The target was the response regulator receiver protein from Nitratidesulfovibrio: MRALIVEDDALSARVLHLTLNTHFDTVCTDDAERSFSAYMQALDGDAPFDVVLLDLMLPGESGLTVLERIRTVETERGLTRVPVLVTTAVTDINIALRAFEQGHIAAYLVKPLDFDRLLAELRTLGLIQAA

The starting antibody Fv, numbered sequentially along each chain, was: VH: EVQLQESGPSLVKPSQTLSLTCSVTGDSVSNAQWSWIRKFPGNKLEYMGYILPEGNTYYHPSLKSRISITRDTSKNQYYLQLNSVTTEDTATYYCARQLSGYWGQGTSVTVSS VL: DIVLTQSPATLSVTPGDSVSLSCRASQSILEKLHWYQQKSHESPRLLIKYATKLQSGIPSRFSGSGSGTDFTLSINSVETEDFGMYFCQQEFGRIWTFGGGTKLEIK

All structures and outcomes here were computed, and none was measured in an experiment.

We began with L to A at position 52 of VH, which gave a better predicted binder. In CDR-H2, the leucine had rested against target D25, whereas alanine only grazed it. Contacts shifted elsewhere: VH S30 gained a backbone hydrogen bond to target Q41, while VL R94 lost its salt bridge to D25. Perhaps a bulky hydrocarbon was an awkward neighbour for a carboxylate. This variant became the parent sequence, the one to build on and compare against.

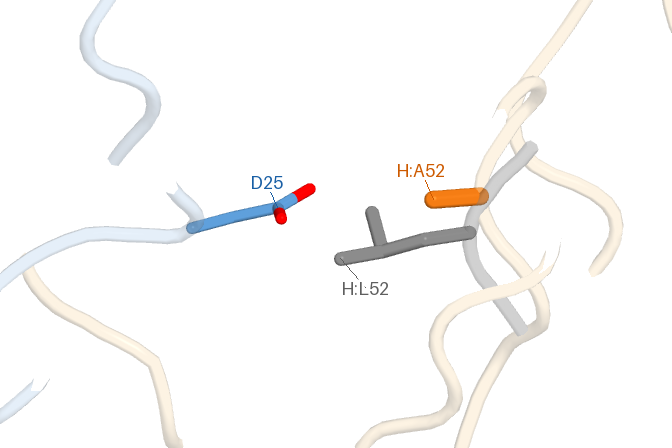
VH L to A at position 52 is shown beside target D25, with the old side chain gray, the new one orange and the target blue. These views use one predicted model apiece and draw its polar contacts as dashes; only those that persist from model to model count as bonds in the text.

Next came two mutations in CDR-H1 of VH, N to S at position 31 and Q to L at position 33. Together they made a better predicted binder. Serine, like asparagine, only brushed target Q41 and G45. Leucine kept the contact with target A47, a natural nonpolar partner, and also reached R2. Meanwhile, VH Y50 replaced VH Y58 in hydrogen bonding to target D25. Neither mutation could be credited alone, and both were carried forward.

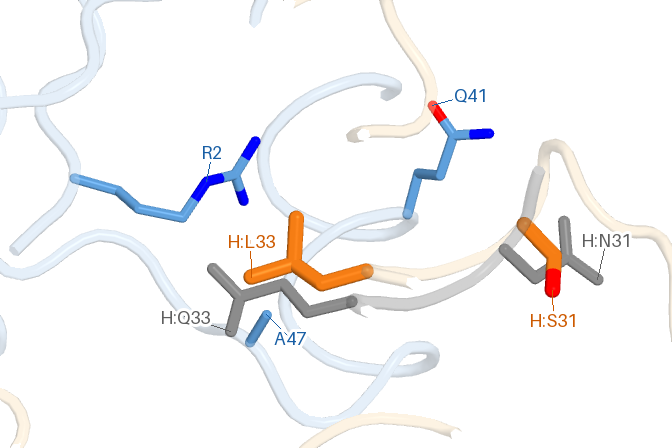
VH Q to L at position 33 and N to S at position 31 appear with target R2, Q41 and A47.

In CDR-H3 of VH, R to S at position 97 with Q to E at position 98 produced a far poorer predicted binder. R97 had formed a salt bridge with target D46, and Q98 had lightly touched the same residue. The variant could not be placed reliably on the target. Removing a positive charge and adding a negative one beside an aspartate was a plausible cause.

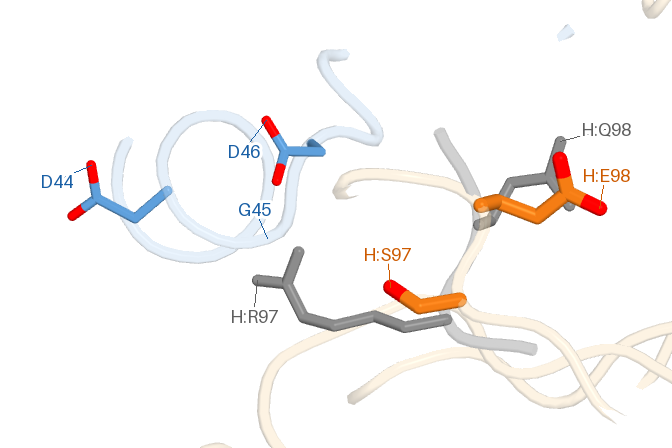
VH R to S at position 97 and Q to E at position 98 are overlaid on the parent's pose near target D44, G45 and D46.

We then paired N to R at position 56 of VH with Y to I at position 50 of VL. This was a much poorer predicted binder, with no dependable binding geometry. VH N56 had hydrogen bonded to target D25 and the backbone of T26, while VL Y50 had only skimmed target P48. A long arginine may not have fitted where the short amide did, though the two effects could not be separated.

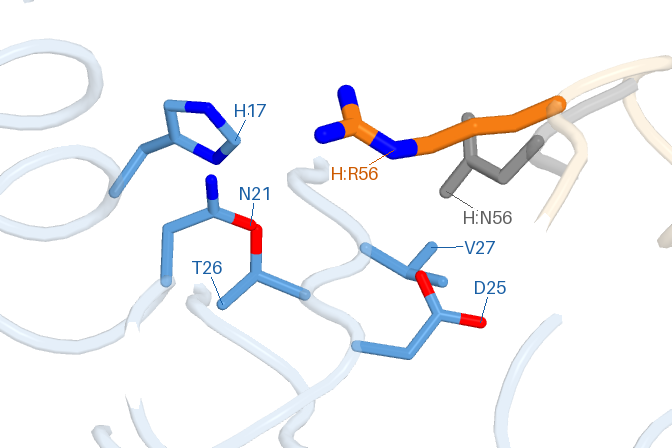
VH N to R at position 56 is overlaid on the parent's pose near target N21, D25 and T26.

With R to G at position 94 of VL, the variant was a far poorer predicted binder. This CDR-L3 arginine had lain along target T22, H23 and F24, hydrogen bonding to N21 and to the backbones of N21 and F24. With glycine, the model found no convincing complex. Arginine offers both a long contact surface and donors for backbone carbonyls, so it probably served as an anchor.

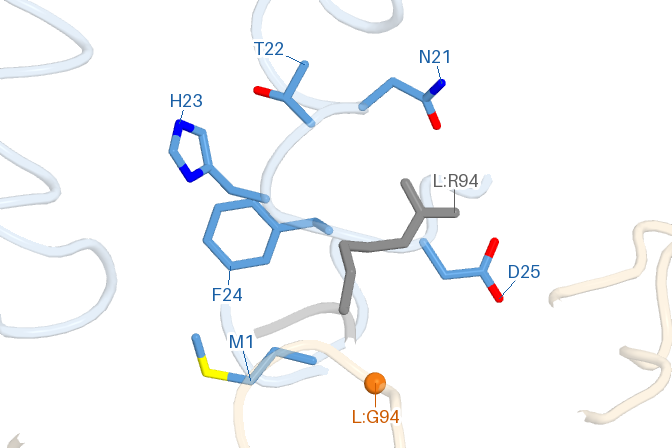
VL R to G at position 94 is overlaid on the parent's pose beside target M1 and N21 through D25.

Back in VH, S to Y at position 31 made a much poorer predicted binder. The serine had made only glancing contact with target Q41 and G45, yet with tyrosine the placement of the antibody became uncertain. There may have been too little room for an aromatic ring.

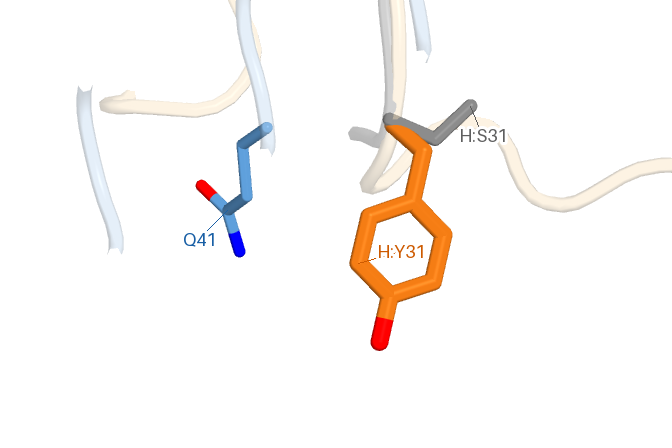
VH S to Y at position 31 is shown with target Q41.

The variant with L to T at position 30 of VL was a poorer predicted binder. The CDR-L1 leucine had sat against target G126, which the shorter, more polar threonine hardly reached. Glycine leaves its backbone exposed, and leucine presumably covered it better.

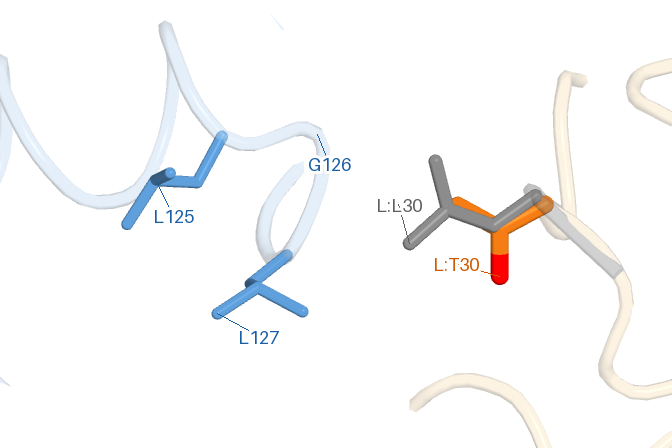
VL L to T at position 30 faces target L125, G126 and L127.

On its own, Q to G at position 98 of VH yielded a better predicted binder. Both residues had only marginal contact with target D46. Elsewhere, VH L33 gained a backbone-to-backbone hydrogen bond with target G45 but lost contact with R2, and VH N56 settled against D25. Glycine may have let CDR-H3 relax and the neighbouring loops seat differently. The gain came even though the salt bridge from VH R97 to target D46 disappeared, and VL E91 approached the like-charged target D50. This became the parent sequence.

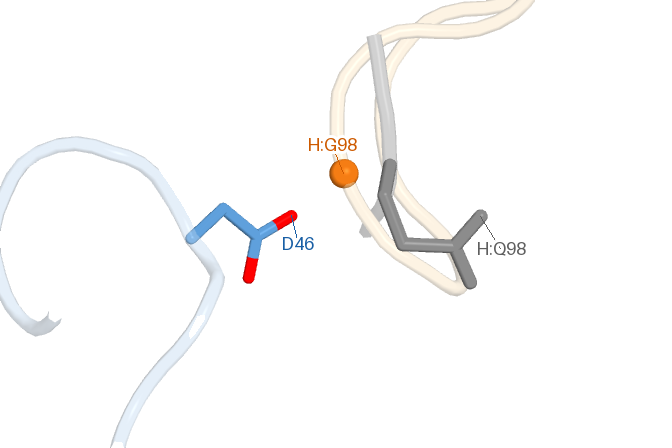
VH Q to G at position 98 is shown near target D46.

A change of Y to N at position 58 of VH gave a better predicted binder. Neither residue touched the target consistently, so direct contacts did not explain it. The effect may have been indirect: VH P53 now met target A47, VL F92 formed a backbone hydrogen bond with M1, and VL R94 gained a hydrogen bond to N21, although VH N56 lay less closely against D25. The mutation joined the parent sequence.

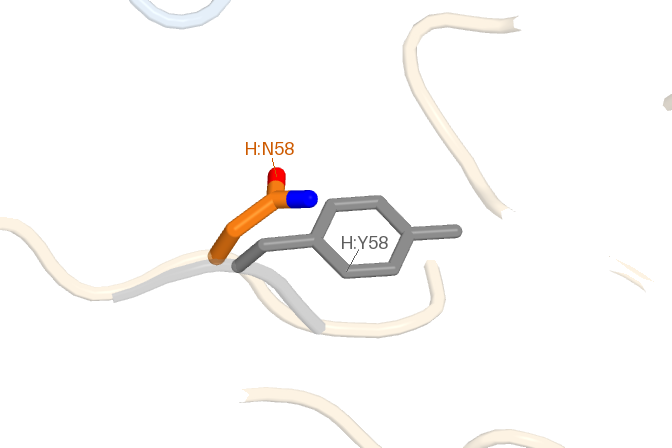
VH Y to N at position 58 is shown with no target residue close enough to draw.

In VL, G to L at position 93 resulted in a far poorer predicted binder. The backbone hydrogen bond to target M1 survived. However, VL K32 lost its close packing with target D50, and VL R94 lost a hydrogen bond to N21 and its contact with T22. An added side chain probably disturbed the shape of CDR-L3.

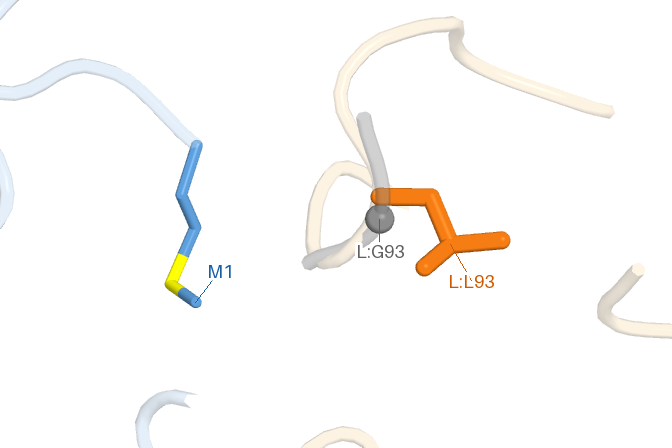
VL G to L at position 93 is shown beside target M1.

One residue along, F to Y at position 92 of VL was about as good a predicted binder as the parent sequence. Both rings lay against target M1, G126 and L127, and the backbone bond to M1 persisted. Tyrosine added hydrogen bonds to Q129 and the backbones of G126, L127 and I128. These may only have repaid the cost of taking its hydroxyl out of water. Phenylalanine stayed.

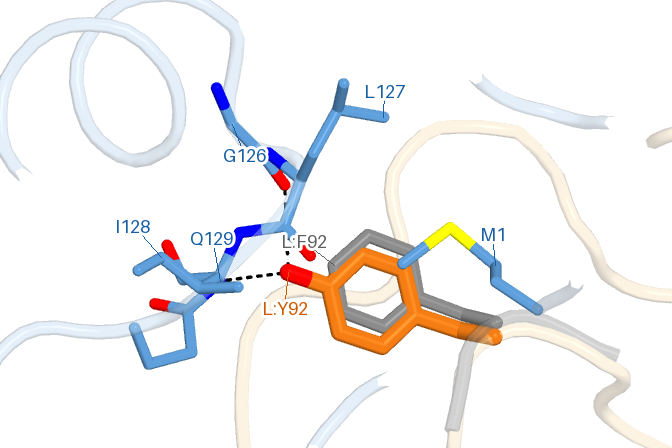
VL F to Y at position 92 is shown with target M1 and G126 through Q129.

Combining A to N at position 32 of VH with F to S at position 92 of VL left a much poorer predicted binder. VH A32 had nestled against target G45, and VL F92 had covered target M1, G126 and L127. No trustworthy complex emerged. Losing the ring, crowding G45 or both could have been responsible.

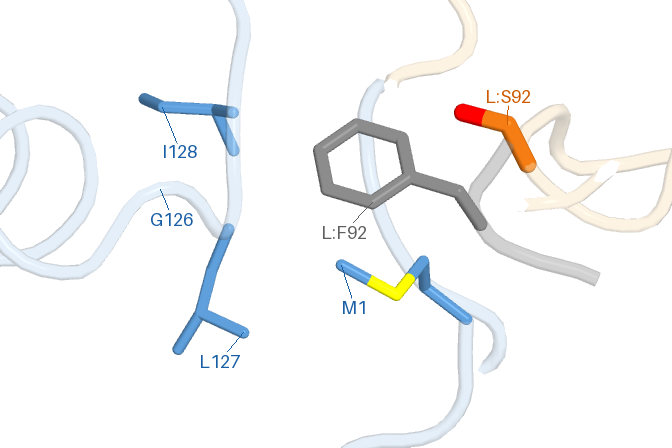
VL F to S at position 92 appears with target M1, G126, L127 and I128.

For P to A at position 53 of VH, the result was a poorer predicted binder. Proline had contacted target Q41 and A47, while alanine kept only Q41. The backbone bond from VH L33 to target G45 vanished, as did the bond from VH N56 to the T26 backbone. The rigid ring likely helped hold CDR-H2 in shape as well as supplying nonpolar surface.

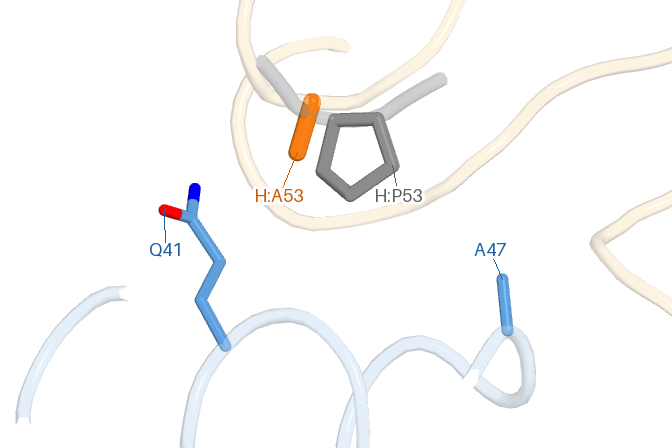
VH P to A at position 53 is shown with target Q41 and A47.

Another variant carried A to D at position 52 of VH and R to I at position 94 of VL. It was a far poorer predicted binder, and its position on the target was unresolved. VH A52 had just brushed target R2, but an aspartate there might have been repelled by nearby D25. Isoleucine could not supply the hydrogen bonds that VL R94 made to target N21 and F24. Since glycine at 94 had been very damaging alone, losing the arginine may have been enough.

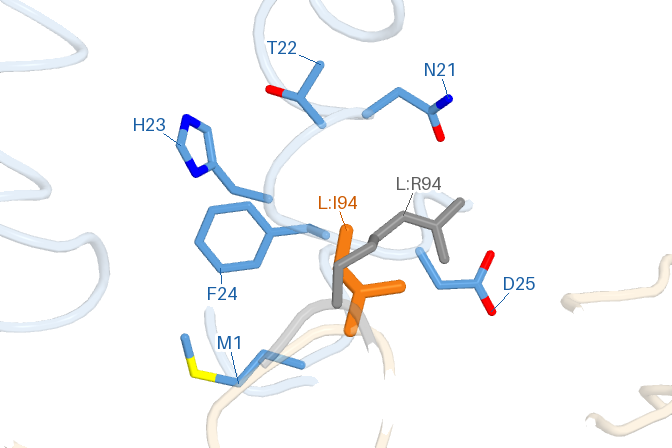
VL R to I at position 94 is overlaid on the parent's pose beside target M1 and N21 through D25.

Changing L to V at position 33 of VH gave a much poorer predicted binder. Valine still touched target A47, but the backbone bond to G45 was gone, and VH P53 lost its own contact with A47. Being nonpolar was apparently not sufficient, and the shorter side chain, branched next to the backbone, may have altered how the loops sat.

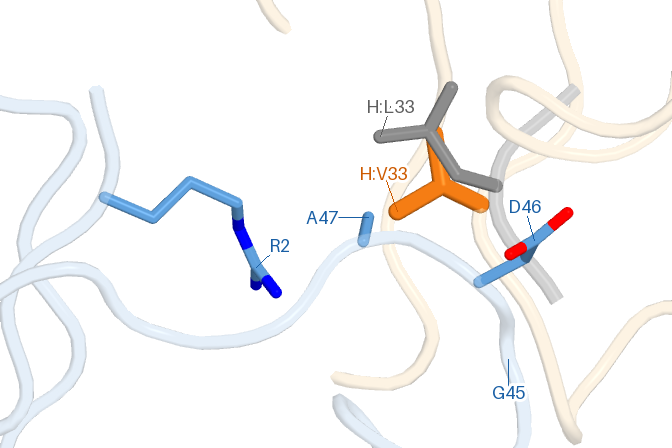
VH L to V at position 33 is shown with target R2, G45, D46 and A47.

In VH, S to T at position 31 together with E to Y at position 54 made a far poorer predicted binder, with no reliable placement. S31 had scarcely contacted target Q41 and G45, whereas E54 had formed a salt bridge with target R2 and leaned on V27. Losing that charge pair was a plausible cause, but threonine may also have contributed.

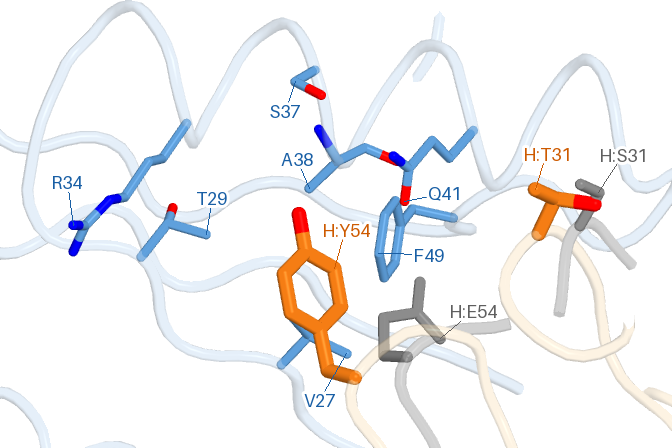
VH S to T at position 31 and E to Y at position 54 appear with target V27, A38 and Q41.

The best design overall was the parent sequence reached with Y to N at position 58 of VH. It also carried N to S at position 31, Q to L at position 33, L to A at position 52 and Q to G at position 98, all in VH. It was a far better predicted binder than the starting antibody, with a confidently modelled interface.

Its sequence was: VH: EVQLQESGPSLVKPSQTLSLTCSVTGDSVSSALWSWIRKFPGNKLEYMGYIAPEGNTNYHPSLKSRISITRDTSKNQYYLQLNSVTTEDTATYYCARGLSGYWGQGTSVTVSS VL: DIVLTQSPATLSVTPGDSVSLSCRASQSILEKLHWYQQKSHESPRLLIKYATKLQSGIPSRFSGSGSGTDFTLSINSVETEDFGMYFCQQEFGRIWTFGGGTKLEIK

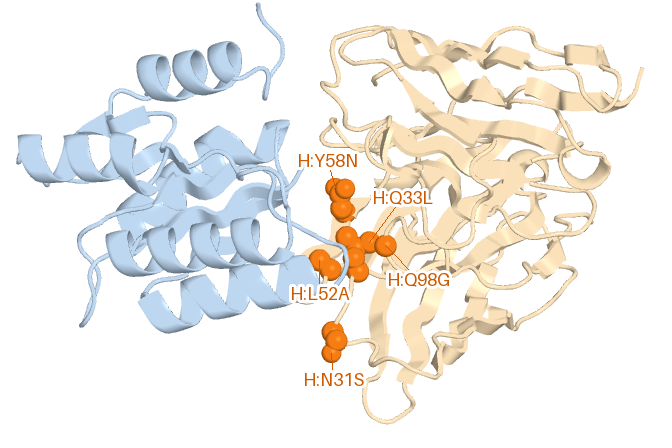
The whole final complex is shown with the target pale blue, the binder pale orange and side chains differing from the start as orange spheres.

So what did this target want? In VL, the predictions favored arginine at 94 along target N21 to D25, glycine at 93, an aromatic ring at 92 over target M1, G126 and L127, and leucine at 30 against target G126. In VH, they favored leucine at 33 and proline at 53 around target A47, with small residues at 31, 52 and 98 and asparagine at 58.

Complementary polar groups completed the modelled interface, though none of these was tested singly. VH E54 paired with target R2, VL K32 with D50, and VL K49 with D46. VH Y50 and N56 hydrogen bonded to target D25, and VH R97 to the backbone of D44.

The predictions argued against adding bulk at VH 31 or VL 93, shortening the leucines at VH 33 or VL 30, and removing VH P53 or, especially, VL R94. Less certainly, they also disfavored new negative charge near the target's aspartates.